# Mutating a nanobody against C-factor

The target is C-factor from Pseudomonadota, possibly a single domain of it: MIRNLFGAALAFATLAASSTASGLEAGKPTVLVTGASRGIGLEYVRQIAARGWNVIATARKPAEASELQQLARTHPGVVVEPLDVLDFAAIDALANRYRDQPIDILLLNAAVTPSYPSAFKPLAGVDFDIARQSLLVNAIGPLKMCQAFMGQVAASTKKQIVVLSSKGGSFAESPKMPMMYEYRGSKAALDMYMYTLAFETPKKGVTLVLLSPGQVNTVTDPKLRAIKRPGVIEAPESVTKMLGIIDSLTPADNGKFLSYEDRSEIPW

The starting nanobody, numbered sequentially like the target, is: EVQLVESGGGQVETGGSLRLSCQASGSVFDLLNYAWFRQRPGKEREFVATILKEGDETTYGSSVKGRFTISRDNAKSTVYLQMNSLKPEDTAVYYCYAFTFEVGSWGQGTQVTVSS

Predicted complex (target, then binder):
Amino acid sequence: MIRNLFGAALAFATLAASSTASGLEAGKPTVLVTGASRGIGLEYVRQIAARGWNVIATARKPAEASELQQLARTHPGVVVEPLDVLDFAAIDALANRYRDQPIDILLLNAAVTPSYPSAFKPLAGVDFDIARQSLLVNAIGPLKMCQAFMGQVAASTKKQIVVLSSKGGSFAESPKMPMMYEYRGSKAALDMYMYTLAFETPKKGVTLVLLSPGQVNTVTDPKLRAIKRPGVIEAPESVTKMLGIIDSLTPADNGKFLSYEDRSEIPW
Amino acid sequence: EVQLVESGGGQVETGGSLRLSCQASGSVFDLLNYAWFRQRPGKEREFVATILKEGDETTYGSSVKGRFTISRDNAKSTVYLQMNSLKPEDTAVYYCYAFTFEVGSWGQGTQVTVSS
Repeated sequence: MIRNLFGAALAFATLAASSTASGLEAGKPTVLVTGASRGIGLEYVRQIAARGWNVIATARKPAEASELQQLARTHPGVVVEPLDVLDFAAIDALANRYRDQPIDILLLNAAVTPSYPSAFKPLAGVDFDIARQSLLVNAIGPLKMCQAFMGQVAASTKKQIVVLSSKGGSFAESPKMPMMYEYRGSKAALDMYMYTLAFETPKKGVTLVLLSPGQVNTVTDPKLRAIKRPGVIEAPESVTKMLGIIDSLTPADNGKFLSYEDRSEIPW
Repeated sequence: EVQLVESGGGQVETGGSLRLSCQASGSVFDLLNYAWFRQRPGKEREFVATILKEGDETTYGSSVKGRFTISRDNAKSTVYLQMNSLKPEDTAVYYCYAFTFEVGSWGQGTQVTVSS
């Protein structure tokens, strides 16, 4: 009977459904974390996964993110995705793959940090390749992520965008020194983009905040990491405090720039 | 963490010289960058000079370049500011600042007064 070939189509649909069994769990909050392979991002994944929540954790090179991959193996709600925030087509493709997945918190953590020693030089020593890359990764990339994932955030229960910025992007709080052009410029641009986006988010029911995580020890070289520096804290402390702030957010917090330390507002 | 104690301030006549010292406590002196800032009467705290941990690279504010010299002595855990050709507008509280990136520690400051 020629019509018996249509039973194969039903079997294919069943197989496609079963291929998602190790992915995100229905009915759980879902958080997308950028820059999840190490440092603050990895600690976010660790603590959020410990809550039994879903995490879409992005890394530029997932195969090299061994600690992140181990978390994914032990927590079925943690899914690792390759992503470079400079690749706008890849951002759009990722958002399309998750078009039917609500994202309760879009947590934008991926960044490039100051490059020693060029970051400490005055105008004559500015590295304009680093300055260009810093603007693209730290400011434009997050804005593109917001554009691509706004629908999934607005469709969620929590409807939150959380953006990691820095006191270095604050005119009021940044040290008054003739240096760090690349980093400070990039974080100030991020601040202005998110300040501007915060005028659109209430209409969508979305709460957008910026957090300063403090100066977190993200050095990976064990010899350099062991060196204690003034004002530097460890990722577990920063992330624990930031998640406490995130848990306390209401729509009235939209557009605020908050310190991890005590939820105080950082002036622009 | 690191504690900074400035000394060497005082009163000096126009054209005179002073050397400020910043004694750092703690085991990490060699690993930090250092700066001098000053706060003139009624003004915000302003950058004076910085010295980096590697290469001993220095940068100066335009109003002090050629007159002031920052240096460090790792054996004594001390940063210096040699101030020459002093002017009345150099009157300020001078602060030592130890830092890695955006975050650092301030000293309590030392008063410099330059009389006409």

All structures here are computed, and each outcome reflects a prediction rather than a measured affinity.

Step 1. We examine E102L, and the predicted result is a gain in binding over the starting sequence. In the binder's CDR3, E102 hydrogen-bonds to target S166 and rests against M180 and Y183. Leucine keeps M180, reaches G168 and P175, and forms a backbone hydrogen bond to target Q215, while binder T50 loses touch with target M179. This largely nonpolar patch probably suits leucine better than a charge that is costly to remove from water. E102L enters the parent sequence, the best design so far, on which each new step builds.

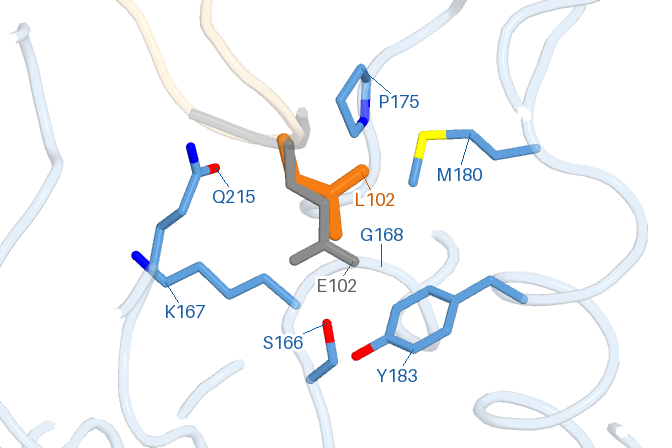
E102L near target S166, G168, P175, M180, Y183 and Q215, with the old side chain gray, the new one orange and target residues blue. In every panel, a dashed line is a polar contact in that particular model; only those that persist from model to model count as bonds in the text.

Step 2. Next is F99I, and the predicted verdict is an impaired binder. At this CDR3 position, isoleucine touches the same target residues as phenylalanine: F120, M177 and M179. Elsewhere, binder T100 gains a hydrogen bond to the backbone of target P230, but binder L52 and K53 lose target Y116. A smaller side chain that branches close to the backbone may fit less snugly, even with the same neighbors. F99 stays.

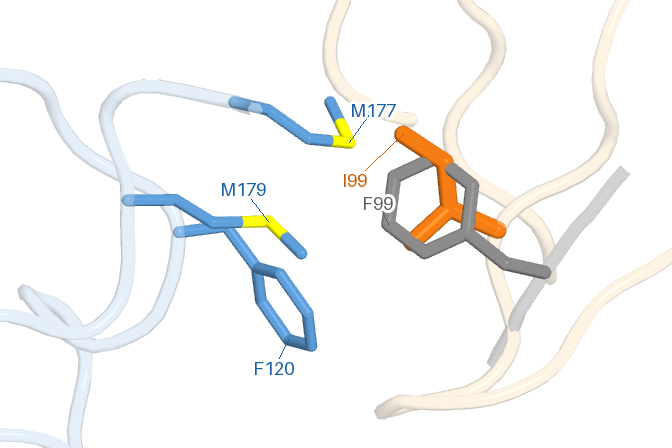
F99I beside target F120, M177 and M179.

Step 3. As for L52F, the binder is predicted to end up binding worse. In the parent sequence, this CDR2 leucine lies against target Y116 and F120. Phenylalanine keeps F120 but trades Y116 for M179, and binder F99 and F101 lose contact with target F120 and Q215, respectively. The larger ring may disturb the packing around it, and L52 is retained.

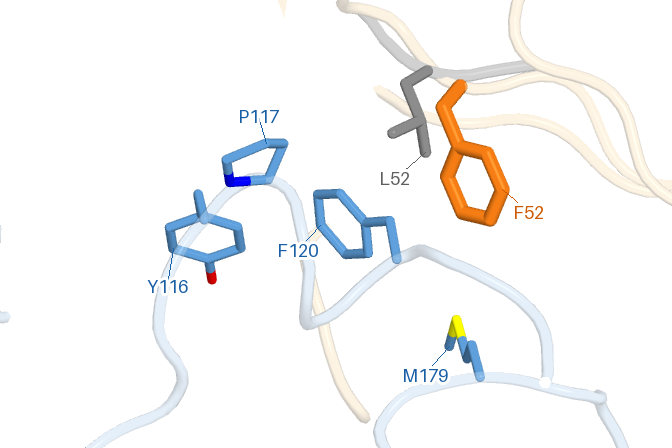
L52F among target Y116, P117, F120 and M179.

Step 4. Testing L102Q gives a predicted loss relative to the parent sequence. Glutamine gives up leucine's contacts with target G168, P175, M180 and Q215, instead hydrogen-bonding to T218 and touching V219. The whole binder shifts, and its V2, L31 and L52 leave target P230, I227 and Y116. This suggests that leucine helps hold the pose in a way a polar amide cannot, so it remains.

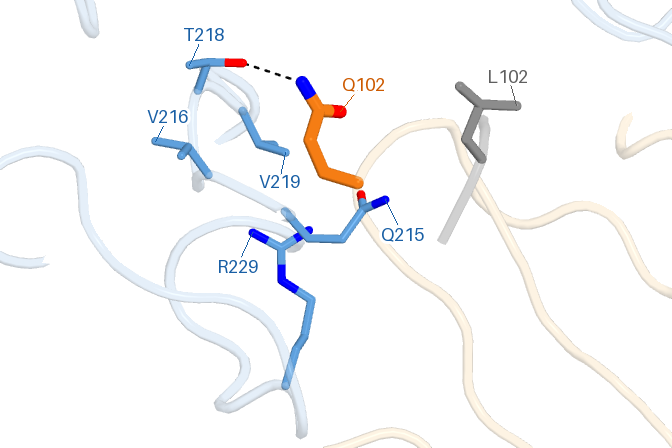
L102Q near target Q215, V216, T218, V219 and R229, with the old binder laid onto the new pose.

Step 5. For E54D, the predicted verdict is an equivalent binder. This CDR2 glutamate leans on target Y116. The shorter aspartate keeps that contact and adds hydrogen bonds to the same tyrosine, one involving backbone. Extra hydrogen bonds need not bring a net benefit, perhaps because they replace bonds to water. The parent sequence keeps E54.

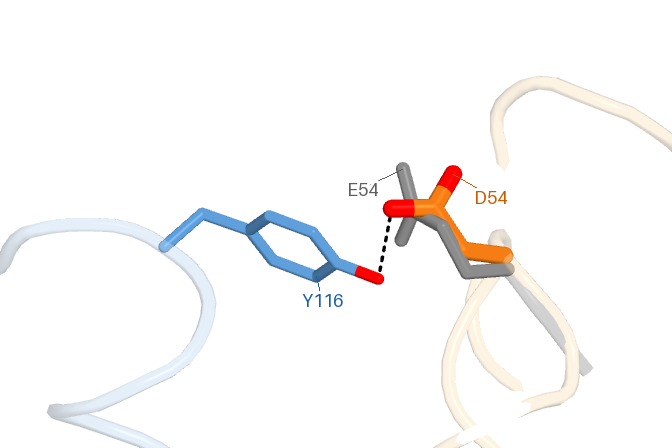
E54D next to target Y116.

Step 6. With T50Y+V103I, the binder is expected to bind better. In CDR2, T50 touches only target M177, whereas tyrosine lies against P178 and M179 and hydrogen-bonds to the backbone of F120 and P178. In CDR3, isoleucine preserves valine's packing and backbone hydrogen bond with target Q215, though it lacks the G231 contact in this model. Tyrosine offers the more obvious explanation, but this step alone cannot divide the credit. Both mutations join the parent sequence.

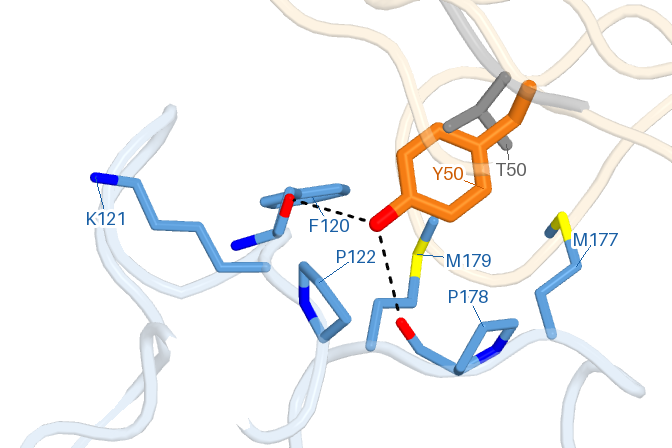
T50Y among target F120, K121, P122, M177, P178 and M179.

Step 7. We examine L31Y+F99L, and the result is predicted parity with the parent sequence. In CDR1, tyrosine keeps leucine's contact with target I227 and exchanges R229 for L224. At binder position 99, leucine holds target M177 and M179 but no longer reaches F120. Binder T100 gains a hydrogen bond to the backbone of target P230, while binder N33 loses one to target Y116. The mutations could each be neutral or could offset each other, and neither is carried forward.

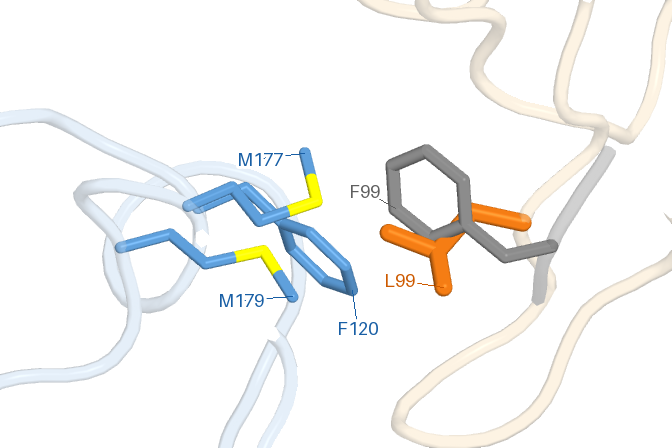
F99L beside target F120, M177 and M179.

Step 8. L52F is tried again, now alongside Y50, and the predicted verdict is a greatly impaired binder. Phenylalanine once more keeps target F120 and loses Y116. Binder N33 and K53 also lose their hydrogen bonds to that tyrosine, and K53 stops packing against it. In both backgrounds, leucine appears to fit between the target's two aromatic residues better than another ring does. L52 stays.

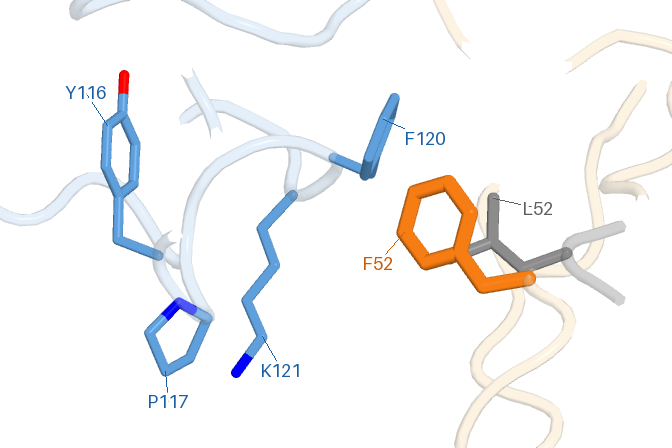
L52F among target Y116, P117, F120 and K121.

Step 9. As for Y50T, the binder ends up with much weaker predicted binding. Threonine only grazes target M177, giving up tyrosine's packing on P178 and M179 and its hydrogen bonds to the target backbone. Binder N33, L52 and K53 lose interactions with target Y116 as well. Because I103 is still present, this reversal isolates the value of Y50, whose reach and hydroxyl group probably help seat CDR2. Y50 is kept.

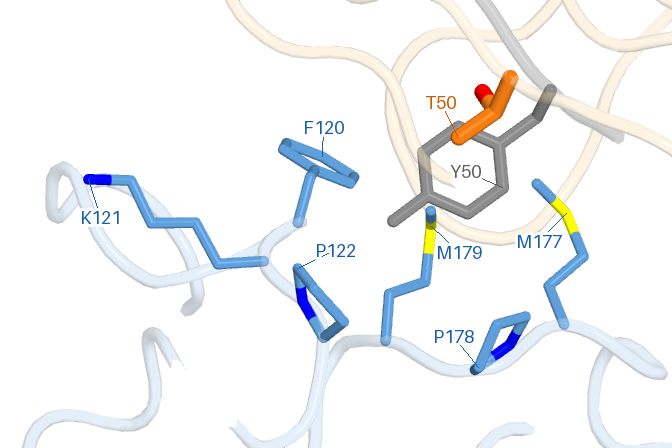
Y50T among target F120, K121, P122, M177, P178 and M179.

Step 10. Testing F101L gives a large predicted loss. This CDR3 phenylalanine nestles among target P114, F120, M180, Y183 and Q215, with a backbone hydrogen bond to Q215. Leucine retains most of these neighbors but loses Y183 and the hydrogen bond, and contacts from binder L31, N33 and L52 also disappear. Being hydrophobic is apparently not enough here, and the site seems to need the ring's size and shape. F101 remains.

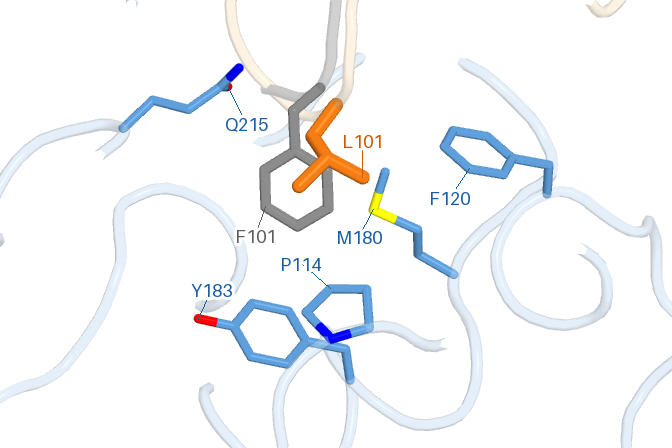
F101L among target P114, F120, M180, Y183 and Q215.

Step 11. For L102N, the predicted verdict is a severely impaired binder. Asparagine touches only target Q215, losing the backbone hydrogen bond and the packing on G168, P175 and M180. The pose shifts, as it does with glutamine, and binder V2 and L31 again leave target P230 and I227. Asparagine is close to leucine in size, so polarity is the likelier problem. The parent sequence is unchanged.

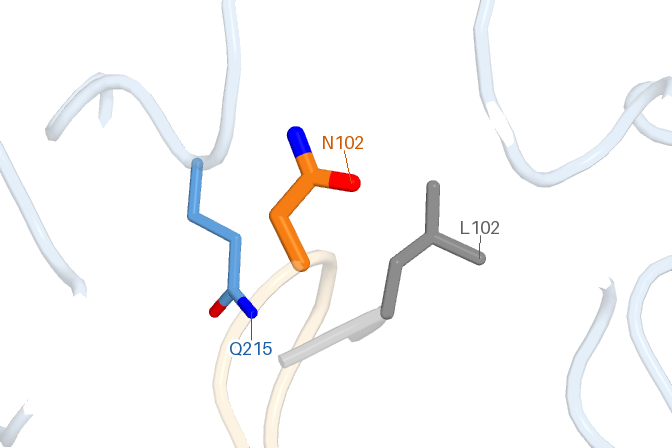
L102N near target Q215, with the old binder laid onto the new pose.

Step 12. With E57N, the binder ends up binding better in the prediction. In CDR2, E57 forms a salt bridge with target K121, while asparagine gives this up and merely brushes P117. The contacts do not explain the gain, though exposed salt bridges often contribute little. E57N enters the parent sequence.

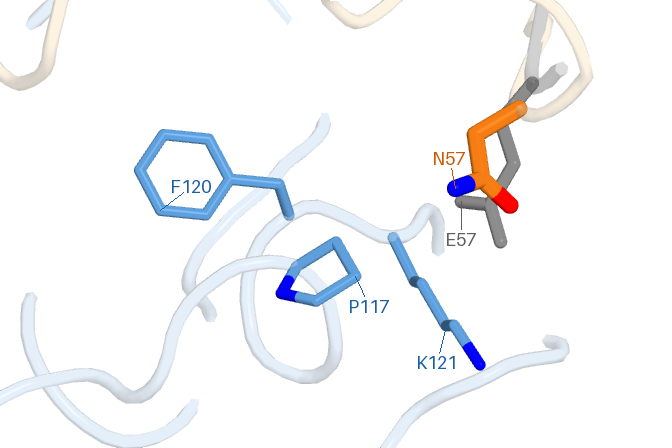
E57N near target P117, F120 and K121.

Step 13. We examine L102D, and the result is a predicted loss relative to the parent sequence. Aspartate hydrogen-bonds to the backbone of target G168 and still touches P175, but loses M180. Binder positions 102 and 103 both lose their backbone hydrogen bonds to target Q215. As with the original glutamate, a polar bond seems a poor exchange for leucine's packing, so L102 is retained.

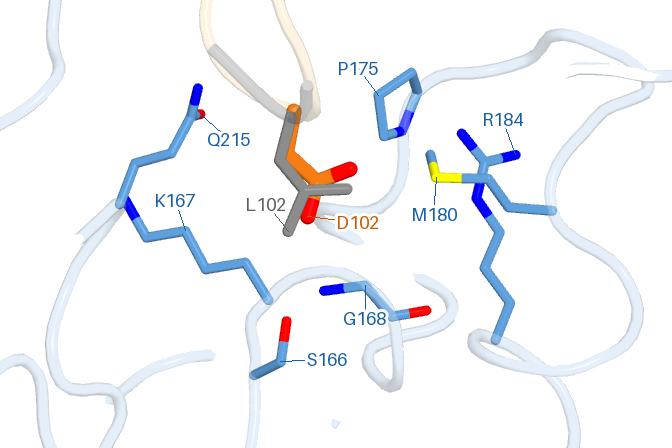
L102D near target S166, G168, P175, M180 and Q215.

Step 14. For L102D+I103V, the predicted verdict is an impaired binder. Aspartate repeats its contacts with target G168 and P175. Valine touches target Q215 and G231, as isoleucine does in the parent sequence, but both backbone hydrogen bonds to Q215 are again missing. The smaller neighbor does not rescue aspartate, and its own effect remains unclear. Neither mutation is kept.

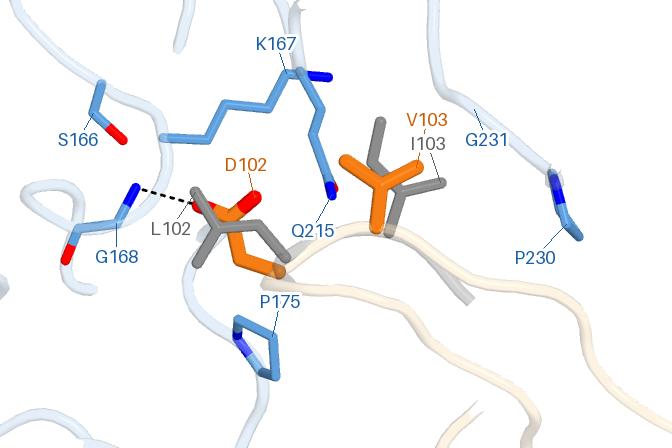
L102D+I103V near target S166, G168, P175, Q215, P230 and G231.

The best design overall comes from step 12 and carries T50Y+E57N+L102's original mutation, E102L, together with V103I. It has a confidently modelled interface and is predicted to bind far better than the starting nanobody: EVQLVESGGGQVETGGSLRLSCQASGSVFDLLNYAWFRQRPGKEREFVAYILKEGDNTTYGSSVKGRFTISRDNAKSTVYLQMNSLKPEDTAVYYCYAFTFLIGSWGQGTQVTVSS

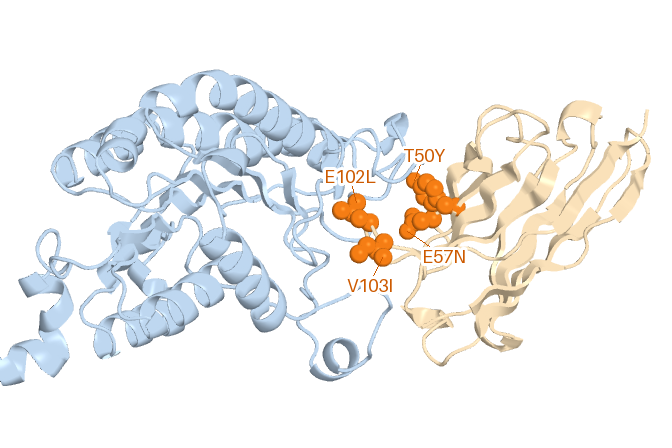
The final complex, with the target pale blue, the binder pale orange and side chains that differ from the start shown as orange spheres.

Against this target, the predictions favor well-fitted hydrophobic side chains supported by hydrogen bonds involving backbone. In CDR3, they favor phenylalanine at 101 against target P114, F120 and Q215, and leucine at 102 against G168, P175 and M180, with the backbone of 102 and 103 bonding to target Q215. Binder F99 covers target F120, M177 and M179, while framework F37 and F47 add packing around target M177. In CDR2, they favor tyrosine at 50, reaching the backbone of target F120 and P178, and leucine at 52 against Y116 and F120. Either acidic residue serves at 54, asparagine is preferred to glutamate at 57, and the benefit of isoleucine at 103 is unresolved. The changes to avoid are acids or amides at 102, phenylalanine at 52, isoleucine at 99, and shrinking Y50 to threonine or F101 to leucine.